The chemical problem at this site on the Gp15 family bacteriophage protein from Mycoplasmopsis is a greasy surface of leucine, isoleucine and aromatic side chains, bordered by aspartates and lysines. A binder has to cover the nonpolar part while accommodating those charges. Every structure here was modelled, so read each effect on binding as a prediction rather than a measurement.

Target sequence: MPLLIDYIQDLDLIVSAFKAQYNISPDMILKLKGKEFIAYLSALSDDTLLSKVITARSLDDSQLSDGYKELKKRFKLNLRANENSASSALVSFAKAMGRKGL

Starting design, a 69-residue minibinder: PTEKEKIMNKKKLQVKVFLGYLKEYLKIRRDPSLSEKEKQEKLKKLAAEYSKKLAEVNKLFGDEDVENN

The predicted pose of the binder on its target:
């Protein structure tokens, strides 16, 4: 499965989604237990920017509007770092295309 | 442990790594003594460090593919 989310590269998207949907600040996110965080993340609406970015990553460019192509480009996951430092894999809904050539 | 329990344990460890990353990220973003350039350099190093930590979590569960929630 392609990588659709990376907890490190997508930190801002995750924080923004929690604030937008749950009105939970980053400080409150730090207080969540693992199961609570997973439950909140799993319940994110398709309306959040994070969810839209994940959708853009999951589809070929031929299936994307110009707006979603721009999201995919703007929030492209850095696969070169994965190849170099650590096959960090990832959380998700997903999988990614890297900077190496994509 | 069942496959479902292994998946949940992996997610919990990934979340623990993420929460540690967020904590350090906020310390850097909120540091008034750092210029924006210094913040970006520190954040780049922090991201590289935590990407390695996340990769180690993934190795703990073998060659599990995925990753993701």
């Amino acid at each position: 499965m392609p990588l659709l989310i990376d907890y490190i590269q997508d930190l801002d998207l995750i924080v923004s989604a929690f604030k937008a949907q749950y009105n939970i600040s980053p400080d409150m996110i730090l207080k969540l237990k693992g199961k609570e965080f997973i439950a909140y993340l799993s319940a994110l609406s398709d309306d959040t920017l994070l969810s839209k970015v994940i959708t853009a990553r999951s589809l070929d460019d031929s299936q994307l509007s110009d707006g979603y192509k721009e999201l995919k480009k703007r929030f492209k996951l850095n696969l070169r770092a994965n190849e170099n430092s650590a096959s960090s894999a990832l959380v998700s809904f997903a999988k990614a295309m890297g900077r190496k050539g994509l | 442990p069942t496959e479902k329990e292994k998946i949940m344990n992996k997610k919990k460890l990934q979340v623990k790594v993420f929460l540690g990353y967020l904590k350090e990220y906020l310390k850097i973003r909120r540091d008034p003594s750092l210029s924006e350039k210094e913040k970006q350099e520190k954040l780049k190093k922090l991201a590289a460090e935590y990407s390695k930590k996340l990769a180690e979590v993934n190795k703990l569960f073998g060659d599990e593919d995925v990753e993701n929630n």

The binder laid its first helix across the site, with a little support from its second. All substitutions below were in the binder.

## Variant 1: N69H

N69H, applied to this binder, yielded predicted binding equivalent to the starting design's. Neither asparagine nor histidine at the chain's end touched the target consistently, so the start remained the running best.

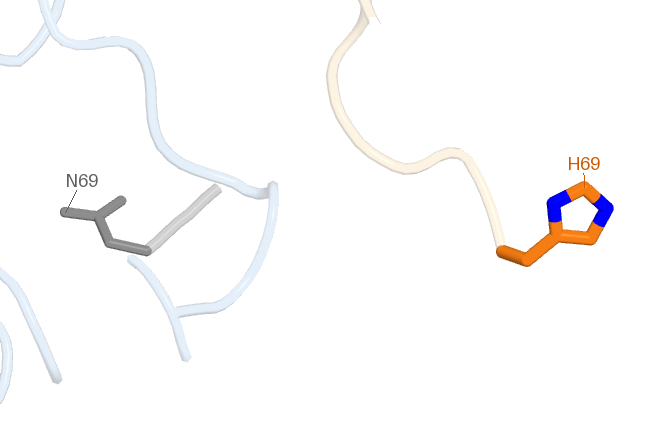
N69H, with no target residue near enough to draw; close-ups show old side chains in gray, new ones in orange and target residues in blue. Here and below, any dashes link polar atoms that lie close in one sampled model; some don't hold up in repeat predictions, and the text doesn't count them.

## Variant 2: L19K

With L19K, the binder was predicted to bind more readily. Leu19, on the first helix, had rested against the target's Ile29 and Leu30. Lysine kept the Leu30 contact and hydrogen-bonded to the backbone of Leu30 and Leu32. Its hydrocarbon stem and amino tip probably suited this spot, where a target helix ends in a loop. This became the running best.

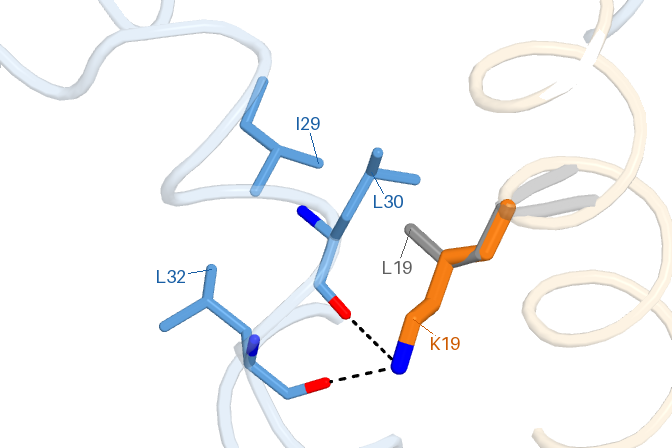
L19K with target Ile29, Leu30 and Leu32.

## Variant 3: K11G+F18H+L54F

In terms of predicted binding, K11G+F18H+L54F was a large step backward. Gly11 only grazed target Ile38, where lysine had packed. His18 hydrogen-bonded to the target's Tyr7 backbone but lost phenylalanine's contacts with Leu11 and Ile14. On the second helix, Phe54 added target Ile8 and Ser85 to its Tyr7 contact. Lost nonpolar coverage may have outweighed these additions.

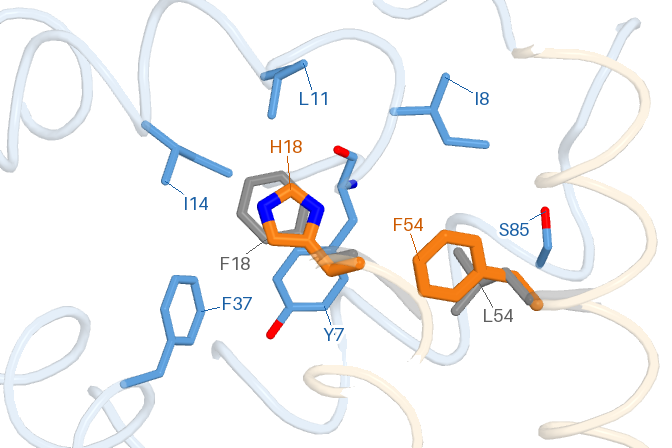
F18H and L54F with target Tyr7, Ile8, Leu11, Ile14, Phe37 and Ser85.

## Variant 4: N68D

The N68D variant was modelled to be as good a binder as the running best. Neither the amide nor the acid found a steady partner from this tail position, and Asn68 stayed.

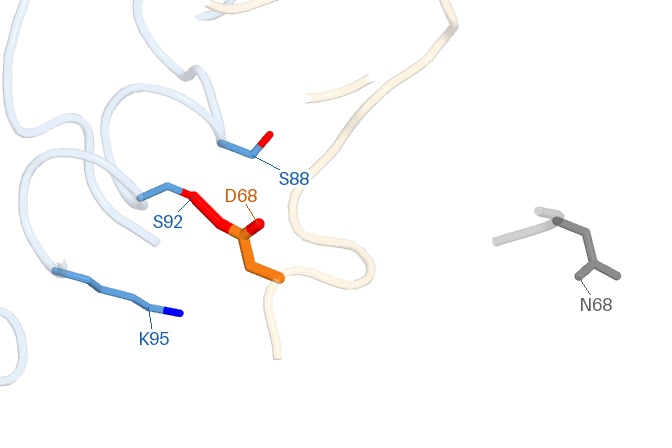
N68D with target Ser88, Ser92 and Lys95.

## Variant 5: M8I+L22A+L26S

M8I+L22A+L26S yielded a much looser binder in the prediction. Leu22 had nestled among target Leu11, Ile29 and Leu30, which alanine could hardly reach. Ser26 lost target Pro26, and Ile8 lost methionine's faint touch on Ile38. Shrinking both leucines plausibly left the interface underfilled, though the three effects could not be separated.

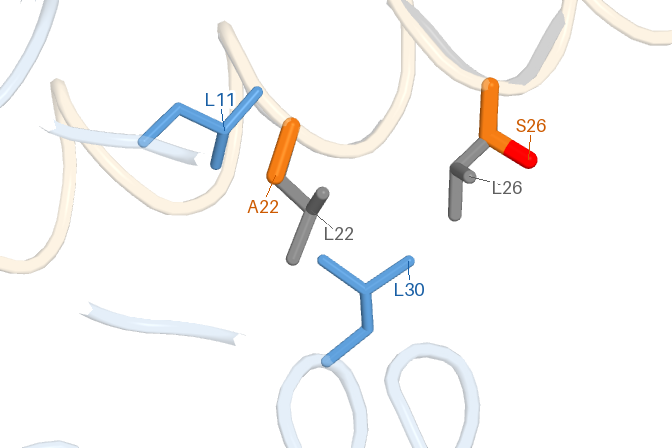
L22A and L26S with target Leu11 and Leu30.

## Variant 6: L22D

With L22D, the binder was expected to bind far less readily. The model gave no reliable pose, so the new contacts were unknown. A carboxylate among target Leu11, Ile29 and Leu30 would have to shed water without a compensating partner, a likely reason for the loss.

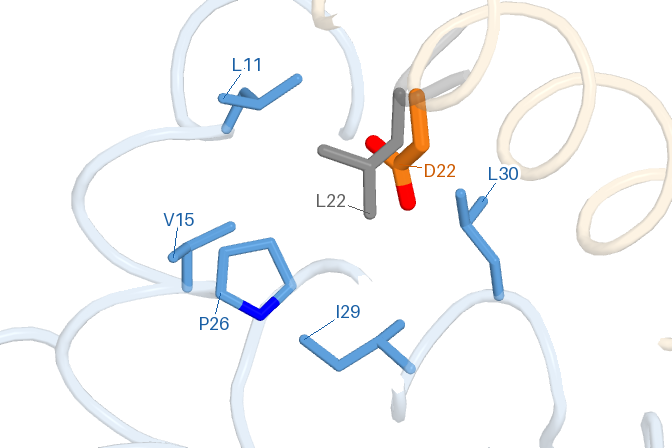
L22D overlaid on the earlier pose, with target Leu11, Val15, Pro26, Ile29 and Leu30.

## Variant 7: K19R+K23Q+Y25Q

For predicted binding, K19R+K23Q+Y25Q was a major setback. Arg19 kept lysine's backbone hydrogen bonds, Gln23 still touched target Leu30, and Gln25 still touched Leu11. As the pose moved, binder Arg29 gained a salt bridge to target Asp12, while binder Lys12 left target Lys35. These contacts did not explain so large a drop.

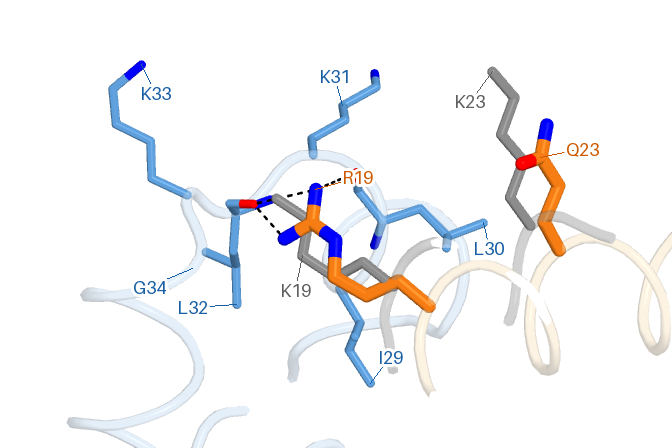
K19R and K23Q with the target's Ile29 to Gly34 stretch.

## Variant 8: M8H+R30Y+L54H

The M8H+R30Y+L54H variant was predicted to be a far worse binder than the running best. Tyr30 gave up arginine's salt bridge to target Asp27, His8 made no lasting contact, and His54 lay against target Ile8 where leucine had met Tyr7. Losing the charge pair and putting a polar ring on a nonpolar surface could both have contributed.

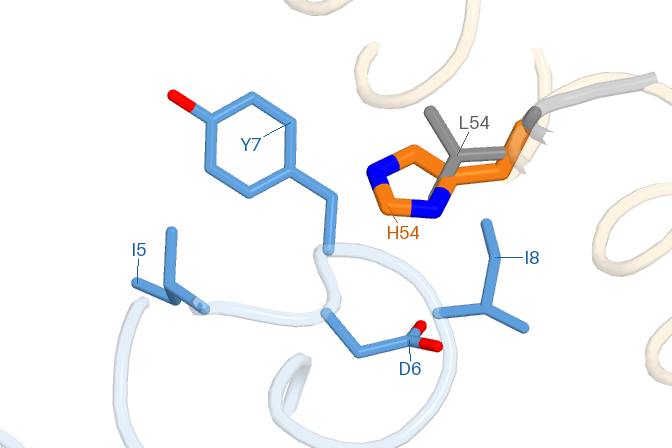
L54H with target Ile5, Asp6, Tyr7 and Ile8.

## Variant 9: K19R

K19R, applied alone, yielded a looser binder in the model. Arginine reproduced lysine's contacts with target Leu30 and Leu32, but the pose moved and binder Lys12 again left target Lys35. Those hydrogen bonds were apparently not the whole story; the broad guanidinium group may have fitted less comfortably than a compact amine.

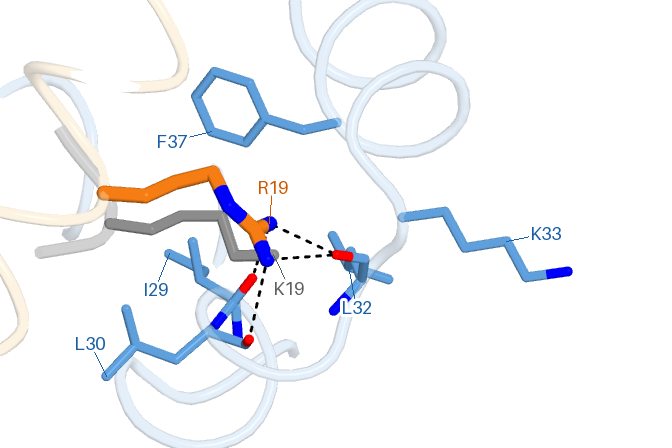
K19R with target Ile29, Leu30, Leu32, Lys33 and Phe37.

## Variant 10: Q14V

With Q14V, the binder was predicted to bind about as before. Valine leaned on target Tyr7 as glutamine had, suggesting that this first-helix contact did not need the amide. Gln14 stayed.

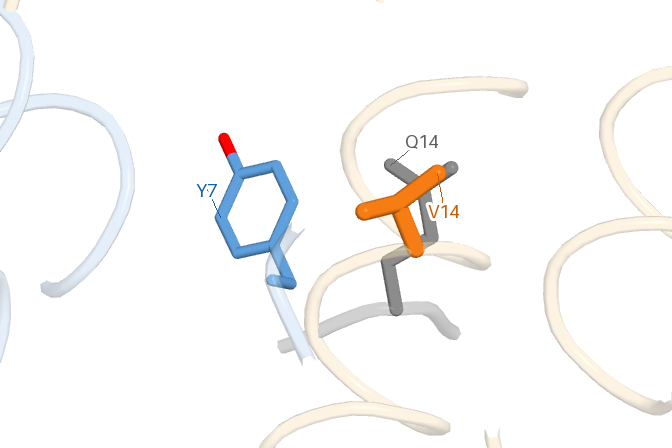
Q14V with target Tyr7.

## Variant 11: K12L+F61K+N68D

In terms of computed binding, K12L+F61K+N68D was an improvement, and it became the running best. Binder Lys12 had sat close to the like-charged target Lys35; leucine removed that pairing and packed against Gly34 and Lys35. The tail's Asp68 now settled against target Lys33, Gly34 and Lys35, hydrogen-bonding to the backbone of the last two. Loop position 61 made no steady contact either way.

N68D alone had been neutral, so relieving the repulsion may have helped the tail dock, but no single substitution could be credited.

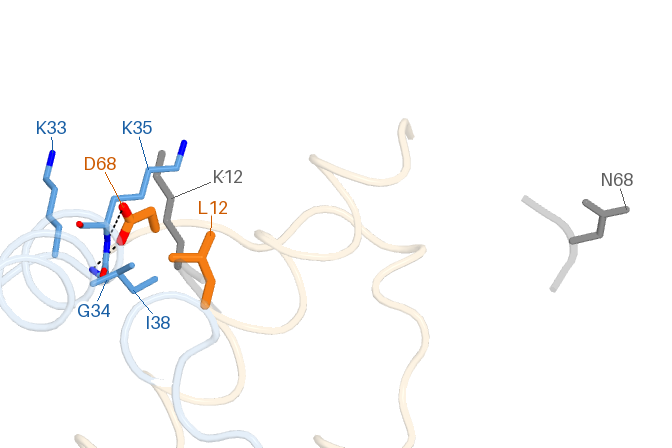
K12L and N68D with target Lys33, Gly34, Lys35 and Ile38.

## Variant 12: A55F

The A55F variant was expected to bind as well as the running best. Phenylalanine reached from the second helix to target Asn82, which alanine had not. A ring against a polar loop residue seemed to add little, and Ala55 stayed.

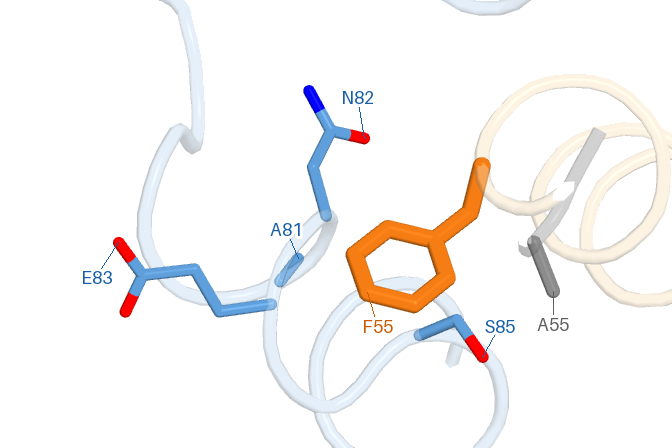
A55F with target Ala81, Asn82, Glu83 and Ser85.

## Variant 13: M8P+Y25F+A55S

M8P+Y25F+A55S yielded a much weaker predicted binder. Phe25 still covered target Leu11 but lacked the hydroxyl that had bonded to Asp12. Pro8 lost methionine's contact with target Lys35 and may have distorted the first helix, while Ser55 stayed clear of the target. Binder Asp68 also released target Lys33 and Gly34, leaving several possible causes.

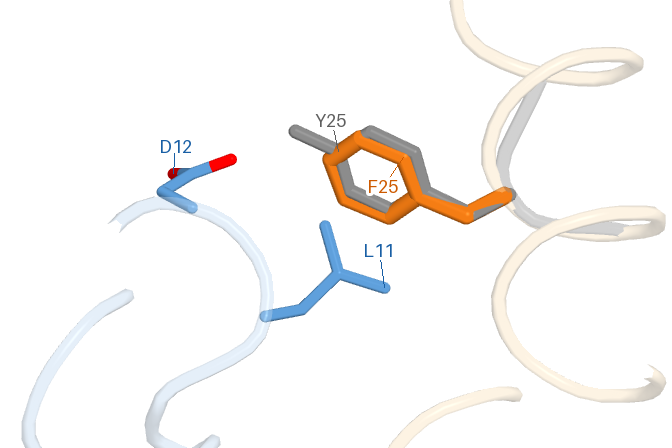
Y25F with target Leu11 and Asp12.

## Variant 14: N69D

With N69D, modelled binding was essentially unchanged. Both terminal residues merely brushed target Lys33, so the added charge apparently found little to do. Asn69 stayed.

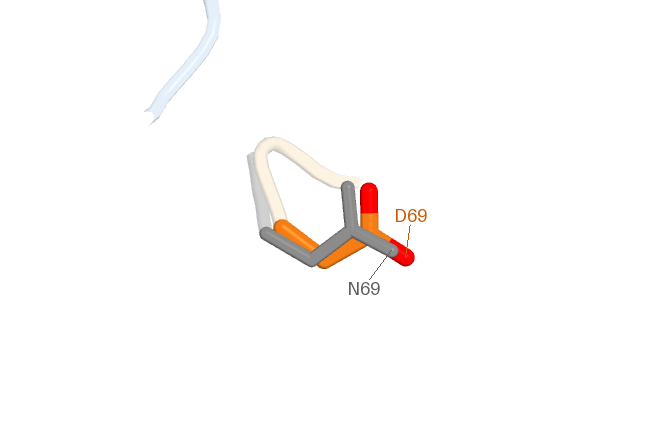
N69D, with no target residue near enough to draw.

## Variant 15: F18V+K19Q+S51D

In terms of predicted binding, F18V+K19Q+S51D was a step backward. Of phenylalanine's target partners Tyr7, Leu11, Ile14 and Phe37, valine kept only Tyr7. Gln19 bonded to the target backbone at Ile29 and Leu32 but stopped packing on Leu30. On the second helix, Asp51 pressed on target Ile8, which serine had only grazed, and approached the like-charged Asp6. Any of these could have cost something.

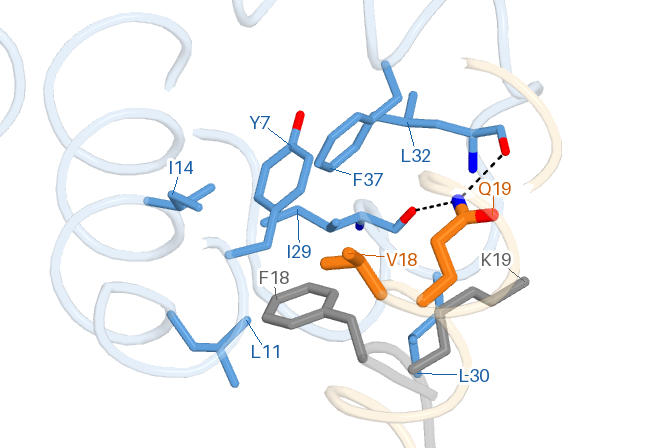
F18V and K19Q with target Tyr7, Leu11, Ile14, Ile29, Leu30, Leu32 and Phe37.

## Variant 16: F18I

The F18I variant was a worse binder than the running best, by prediction. Like valine, isoleucine reached only target Tyr7. Binder Gln14 also lost Tyr7, and binder Asp68 lost part of its hold. Hydrophobicity alone seemed insufficient here: the pocket probably needed the reach of the phenyl ring.

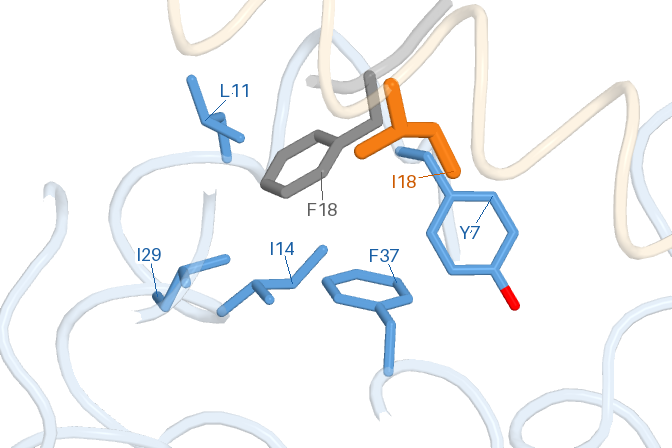
F18I with target Tyr7, Leu11, Ile14, Ile29 and Phe37.

## Variant 17: F18Y+L22H+L26H

F18Y+L22H+L26H yielded a far looser modelled binder. Tyr18 and His22 retained their predecessors' partners, and His22 added a hydrogen bond to the target's Pro26 backbone. His26 only skimmed Pro26, where leucine had packed, and binder Asp68 slipped off target Lys33 and Gly34. Burying polar groups in a greasy patch was plausibly costly even with most contacts intact.

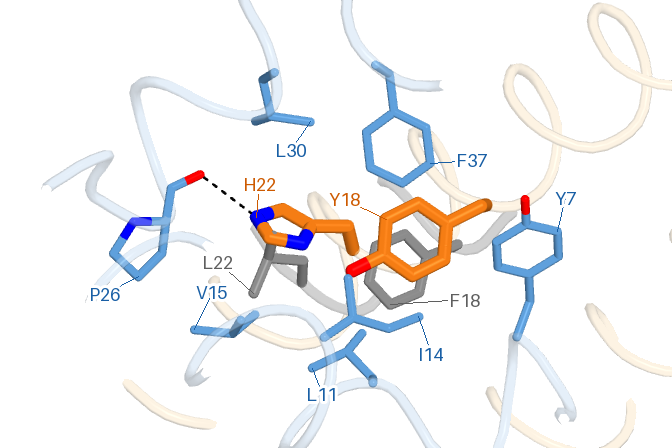
F18Y and L22H with target Tyr7, Leu11, Ile14, Val15, Pro26, Leu30 and Phe37.

## What this target wants

The best design overall was variant 11, carrying K12L+L19K+F61K+N68D, with a confidently modelled interface and far better predicted binding than the start.

Final sequence: PTEKEKIMNKKLLQVKVFKGYLKEYLKIRRDPSLSEKEKQEKLKKLAAEYSKKLAEVNKLKGDEDVEDN

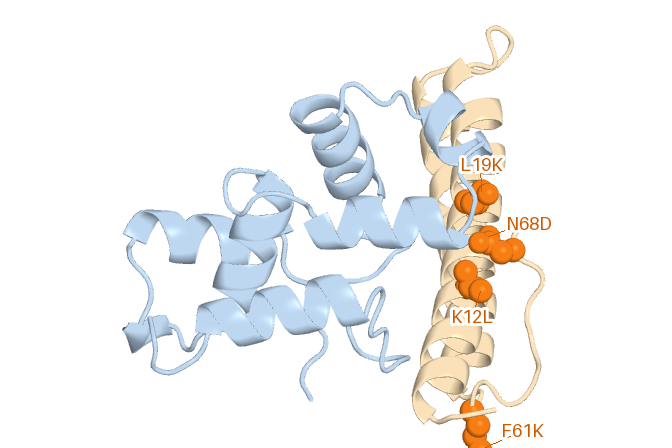
The final complex, with the target in pale blue, the binder in pale orange and side chains differing from the start as orange spheres.

The predictions favored a nonpolar core on the binder's first helix: Phe18 spanning target Tyr7, Leu11, Ile14 and Phe37, and Leu22 among Leu11, Pro26, Ile29 and Leu30. Binder Val15, Tyr21, Leu26, Tyr50 and Leu54 completed that surface, though none was changed alone.

At the rim, they favored Lys19 for reaching the target backbone at Leu30 and Leu32. The best design also paired binder Tyr25 with target Asp12 and binder Arg30 with target Asp27, and placed Leu12 and Asp68 beside target Gly34 and Lys35, although the evidence for these came only from combined substitutions. Binder positions 14, 55 and 69 tolerated the single changes tried.

The clearest things to avoid, going by the predictions, were a charge at binder position 22, a smaller branched side chain at 18 and arginine at 19. Combined variants also cautioned against polar groups in the core and like charges beside target Lys35 or Asp6.